The starting design is a 75-residue minibinder aimed at dual specificity protein phosphatase 13 isoform B from Otophysi. All structures and binding outcomes here are computational predictions, and none has been measured.

Target sequence: MSSHLDEVRPGIYIGDLYAAKDRPMLQALNISHVLNAAHGKYNINTGPVLPQRREFIRTALSTPEGKVLVHCAMGLSRSATLVLAYLMIEEKMTLVEAITAVAQNRNICPNMGFLEQLRTLDTQLQNQHSAI

Starting binder: EEFEAFKKKNKNLIMLGAKGEDGRVFLLILTKEPLDRKIELPEEIRKKYDYRVVRESYDEKSKYYLIEIELVRKR

Backbone model:
Amino acid sequence: MSSHLDEVRPGIYIGDLYAAKDRPMLQALNISHVLNAAHGKYNINTGPVLPQRREFIRTALSTPEGKVLVHCAMGLSRSATLVLAYLMIEEKMTLVEAITAVAQNRNICPNMGFLEQLRTLDTQLQNQHSAI
Amino acid sequence: EEFEAFKKKNKNLIMLGAKGEDGRVFLLILTKEPLDRKIELPEEIRKKYDYRVVRESYDEKSKYYLIEIELVRKR
């Protein structure tokens, strides 16, 4: 069983709904931004949801000492998928690099449908970085 | 449900649970060793599940293999 909240990268936390509602804990950790990853349709390869959520995370982290909690109901699949996509785009990680980085800090359990979406993104990003 | 948080990790191996549609259960294995050696799953999993490798891919940058395994509950 994963904990309610884990810091998976400097300033980026993944958590469940319990963590998102625990105001004293969020204040104690100086978490300045909270992103609900459970809302809305979730296809990271289509539509505006990923660019908007990616910008929210980037803004939080560019704020001095800014910290962001990305959460869904259990903090295992939707929120993990969003953070993985963020790392792939903004930190230039491959999918495998992103998974290994997050998994060191939280026992995530991505949905296989989301994993396939991330594989598509990974291929797309690698094609963009290829010289030929 | 309780399987979804499963993880085993050491220097060169990470195992994560994953869910598919309709309650199908998967295991994601990240390892620096190629799959040509038989992967020994934890005994608790072997007692309850047969498995099949769905996909194996290699990440050149990290030098890890990502192996997707479907777990099929034994009768």

The binder lays a sheet against two target helices and the loop between them. Its I14, L16, A18, F26, L28, L30, Y64 and L66 cover a largely hydrophobic surface that includes the target's V96, I99, T100, I108, M112 and L115. Around the rim, binder K61, R55 and E68 form salt bridges with target E97, E116 and R119, respectively. Each candidate is made from the running best and compared with it.

## Candidate 1

What happens with D59P and S62N?

The modelled interface deteriorates sharply, and the binder cannot be placed reliably. Binder D59, on a strand, had hydrogen-bonded to target T94, while loop residue S62 only grazed target V96 and E97. Proline cannot keep that side-chain bond and may distort the strand, though neither edit is tested alone.

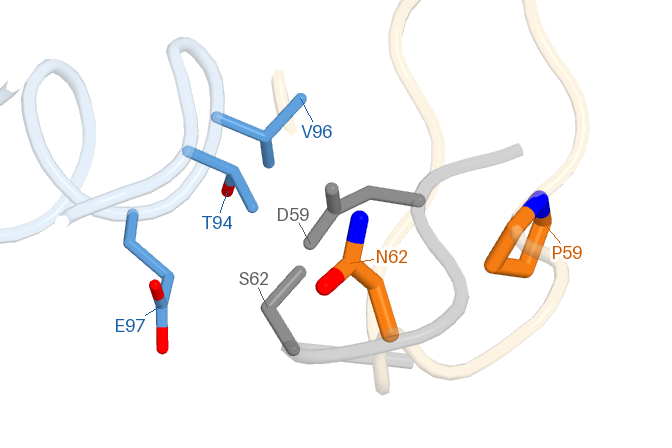
D59P and S62N, laid onto the earlier design's pose near target T94, V96 and E97, with old side chains gray, new ones orange and target residues blue. These views use one predicted model apiece and draw its polar contacts as dashes; the text follows the consensus of the predictions, so the two can differ.

## Candidate 2

How does Y64R fare?

The modelled interface is essentially unchanged, so the starting design stays. Arginine rests against target V96 and T100 just as tyrosine did. Its long aliphatic stem can probably stand in for the ring at this strand position.

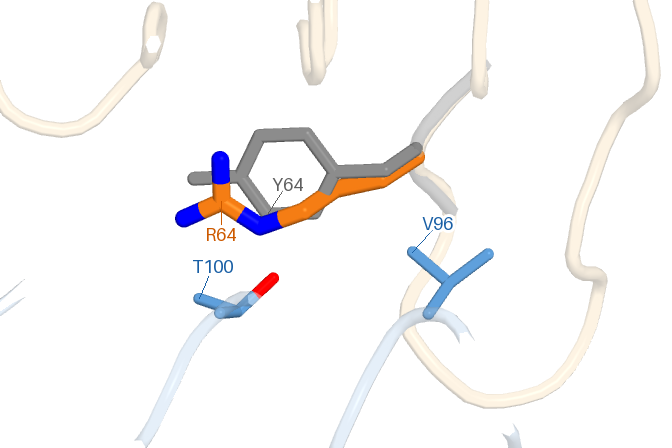
Y64R beside target V96 and T100.

## Candidate 3

What follows from A5R with L28A?

Together they make the modelled interface deteriorate badly. Binder L28 reached from its strand to target M112 and L115, whereas alanine only brushes L115, and binder K19 loses its backbone bond to M112. Loop residue 5 goes from marginal contact to nothing consistent. A hydrophobic gap at 28 is the likelier cause, although the pairing leaves that unproven.

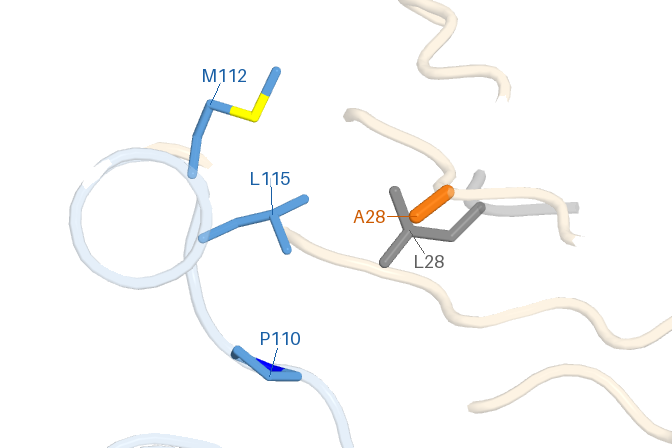
L28A near target P110, M112 and L115.

## Candidate 4

What does L66F do?

The modelled interface holds level, and the edit is not kept. Leucine at this strand position met target V96, and phenylalanine also reaches I99, L115 and R119. There seems to be room for a ring, but broader contact brings no predicted gain.

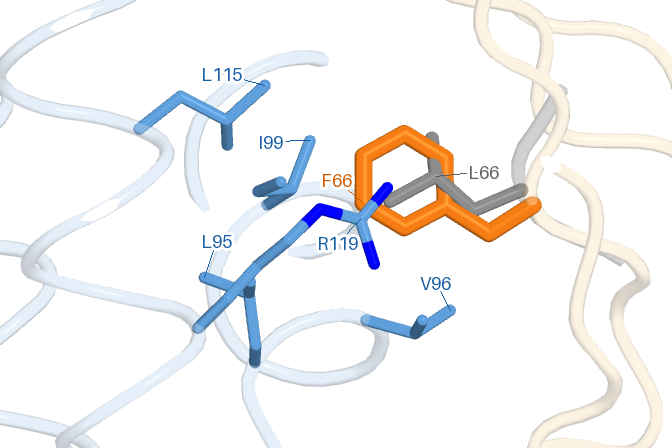
L66F among target L95, V96, I99, L115 and R119.

## Candidate 5

Where does K61R lead?

It leaves the modelled interface about where it was and is set aside. In this binder loop, arginine repeats lysine's salt bridge with target E97, its hydrogen bond to the K92 backbone and its contact with T94. Either long, positive side chain appears to serve.

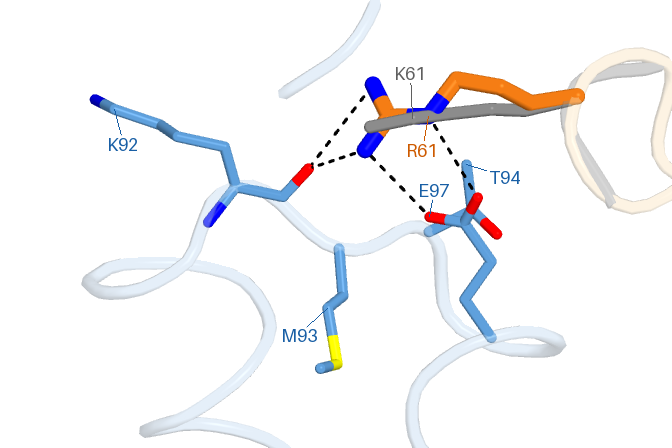
K61R near target K92, M93, T94 and E97.

## Candidate 6

What comes of K7R and G17P?

The modelled interface improves, and this candidate becomes the running best. Binder loop residue 7 trades a hydrogen bond to the target's A103 backbone for bonds to the backbone of N107 and I108. On the strand, G17 hardly met the target, but proline sits against C109, and binder L16 and A18 now reach target P110. Proline may both fill space and stiffen the chain, but the credit belongs to the pair.

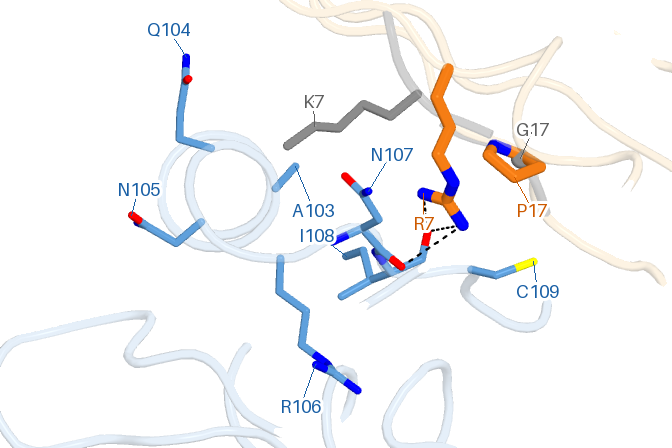
K7R and G17P along the target stretch from A103 to C109.

## Candidate 7

How do R7E and F26Y compare?

With these, the modelled interface deteriorates, so both are dropped. Glutamate still touches target N107 but loses arginine's backbone hydrogen bonds, as expected of a side chain that cannot donate to carbonyls. Tyrosine keeps phenylalanine's contact with target M112 while adding a polar hydroxyl. Either edit could contribute.

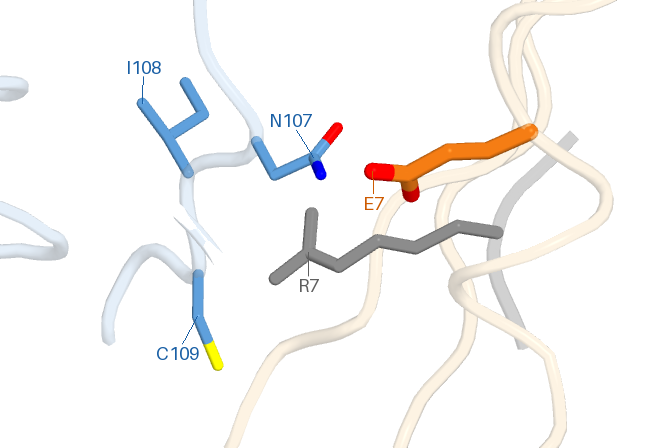
R7E beside target N107, I108 and C109.

## Candidate 8

What is the effect of L30Q with K61Y?

The modelled interface deteriorates severely, leaving no trustworthy binding pose. Binder L30 had rested against target I99, a hydrophobic neighbor that probably suits glutamine poorly. Tyrosine also lacks the charge that paired K61 with target E97. The two effects cannot be separated.

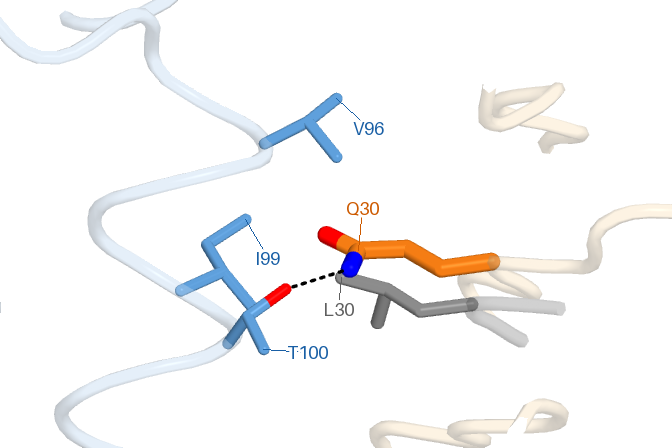
L30Q near target V96, I99 and T100.

## Candidate 9

What happens with R7F?

The modelled interface improves, making this the running best, with P17 retained. Phenylalanine gives up arginine's hydrogen bonds and lies against target N107 and I108. Binder F3 also gains contact with target L76 and C109, although binder L16 and A18 leave P110. This single edit suggests that a large nonpolar ring suits the site better than a hydrogen-bond donor, perhaps partly by settling F3.

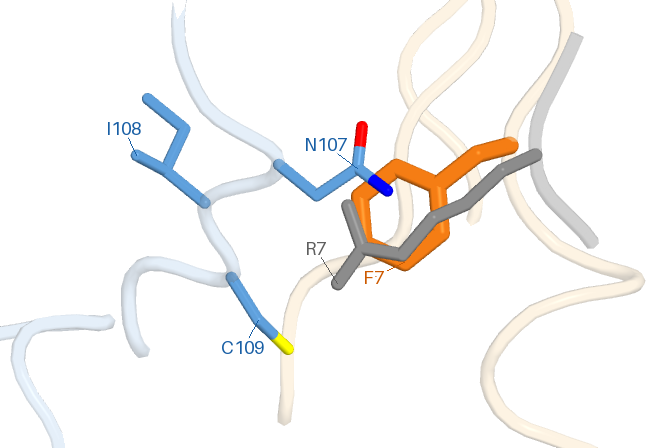
R7F beside target N107, I108 and C109.

## Candidate 10

How does L66F fare alongside E68S?

There is no appreciable change in the modelled interface, and neither edit is kept. The ring again spreads beyond target V96, here to L95, I99 and R119. Serine replaces the salt bridge to target R119 with a hydrogen bond and removes a negative charge near target E116. These gains and losses may offset each other.

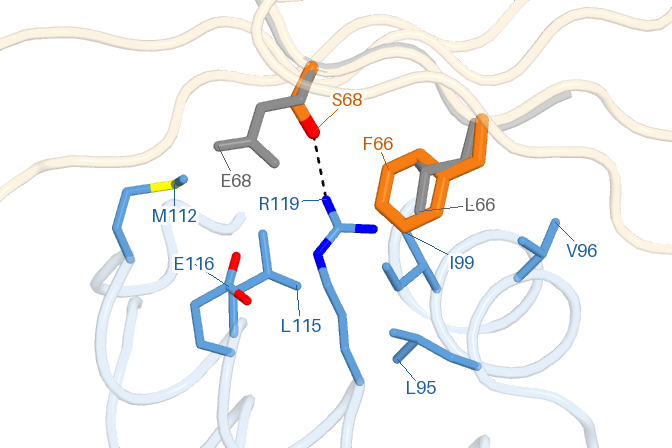
L66F and E68S near target L95, V96, I99, M112, L115, E116 and R119.

## Candidate 11

What does F26L do?

The modelled interface stays much the same, so F26 remains. The ring lay against target M112, whereas leucine only skims M112, L115 and R119. Binder R55 loses its salt bridge to target E116, while binder K19 and Y64 pick up other contacts. Full contact from position 26 seems dispensable.

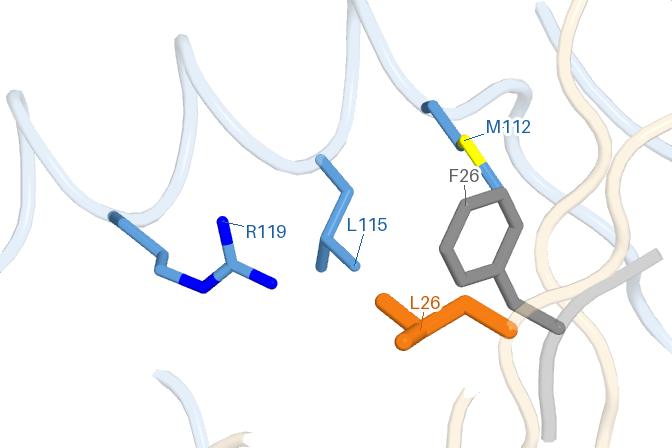
F26L near target M112, L115 and R119.

## Candidate 12

What follows from L66R?

This edit makes the modelled interface deteriorate sharply. Arginine still meets target V96, but binder F3 loses target L76 and C109, and binder K19 loses its backbone bond to P110. Since leucine and phenylalanine both fit, a positive charge is probably unwelcome in this hydrophobic spot near target R119.

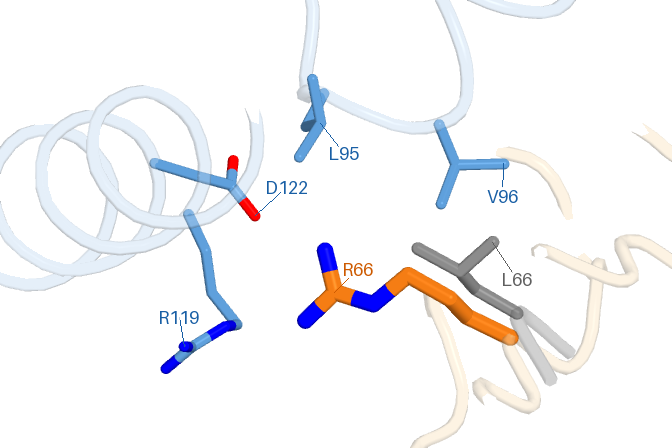
L66R among target L95, V96, R119 and D122.

## Candidate 13

Where do L16A and A18T lead?

The modelled interface deteriorates greatly. Binder L16 lay against target I99 and I108, and alanine reaches neither. Threonine, on the same strand, keeps A18's contact with target M112 and adds a hydrogen bond to the P110 backbone, yet binder F3 and F7 lose contacts. Removing leucine's bulk may unseat this region, though threonine could share the blame.

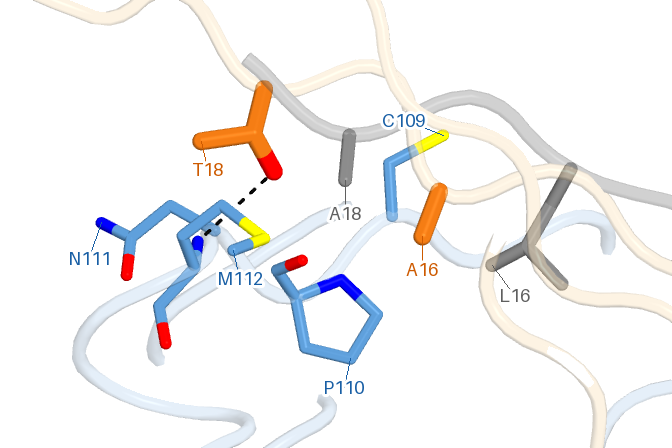
A18T and L16A near target C109, P110, N111 and M112, with the old binder laid onto the new pose.

## Candidate 14

What comes of F26M and E68Y?

Here the modelled interface deteriorates, and the running best stands. Methionine keeps the contact with target M112. Tyrosine touches target M112 and R119 but cannot form glutamate's salt bridge, and binder R55 loses its own to E116. Other candidates lost each bridge without harm, so losing both, or crowding by tyrosine, may matter.

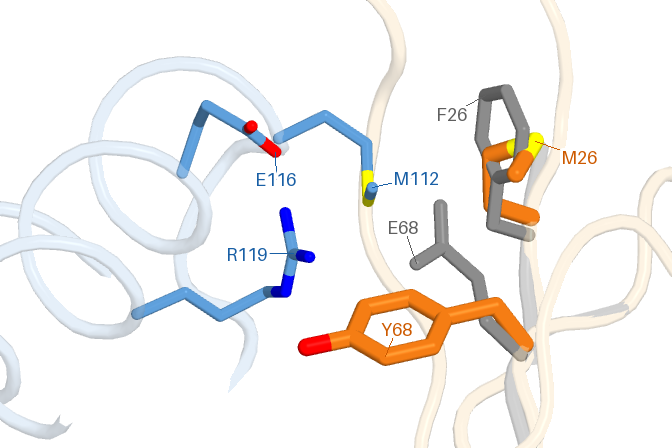
E68Y and F26M beside target M112, E116 and R119.

## Candidate 15

What is the effect of L16A with K19E?

A large deterioration of the modelled interface follows. Alanine again leaves target I99 and only grazes I108. Binder residue 19 loses its backbone hydrogen bonds to target P110 and M112, even though glutamate has the same backbone atoms, which suggests the strand shifts. Both L16A candidates fare badly, pointing to leucine's importance without isolating it.

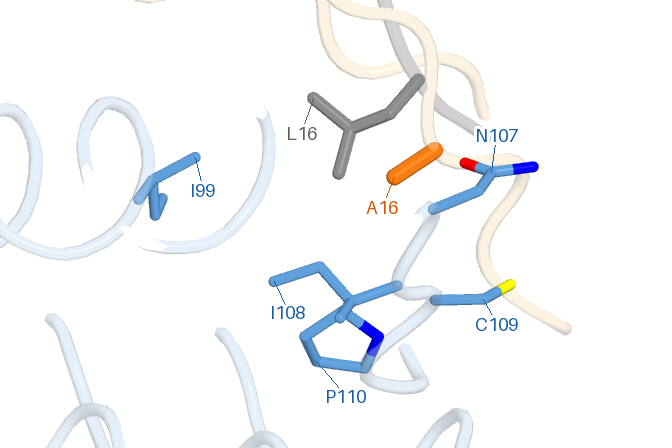
L16A near target I99, N107, I108, C109 and P110.

## Candidate 16

How do F7V and K19R compare?

The modelled interface deteriorates, and neither edit is carried forward. Valine touches target N107 but no longer I108, and binder F3 loses target L76. Arginine preserves the backbone bonds at 19 and adds contact with target C109. The smaller side chain at 7 is the more plausible cause, though it is not tested alone.

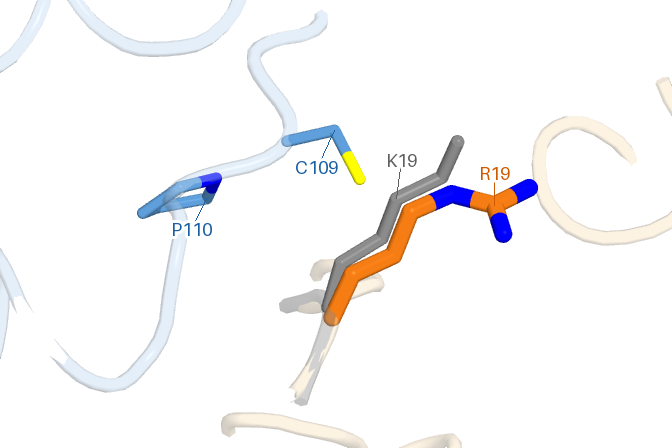
K19R beside target C109 and P110.

## The overall best

Candidate 9 is the best design, carrying K7F and G17P relative to the start. Its modelled interface is greatly improved and confidently predicted.

Final binder: EEFEAFFKKNKNLIMLPAKGEDGRVFLLILTKEPLDRKIELPEEIRKKYDYRVVRESYDEKSKYYLIEIELVRKR

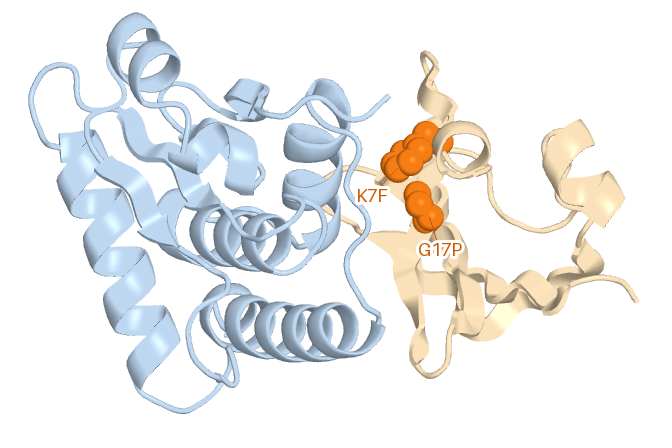
The whole final complex, with the target pale blue, the binder pale orange and side chains that differ from the start as orange spheres.

## What this target wants

The predictions favor a hydrophobic sheet face, with binder L16, L28, L30 and L66 covering target V96, I99, I108 and L115. Phenylalanine is an equal alternative at 66, while 26 tolerates leucine and 64 tolerates arginine.

Along the target loop, they favor a large aromatic at binder position 7 against N107 and I108, with P17 and F3 against C109 and the backbone of K19 bonded to P110 and M112. At the rim, the favored design keeps D59 bonded to target T94, a positive residue at 61 facing E97, and R55 and E68 paired with E116 and R119.

The predictions argue most directly against arginine at 66. Paired edits also caution against alanine at 16 or 28, glutamine at 30, proline at 59, tyrosine at 61 or 68, and valine or glutamate at 7. Extra contacts alone do not ensure better predicted binding.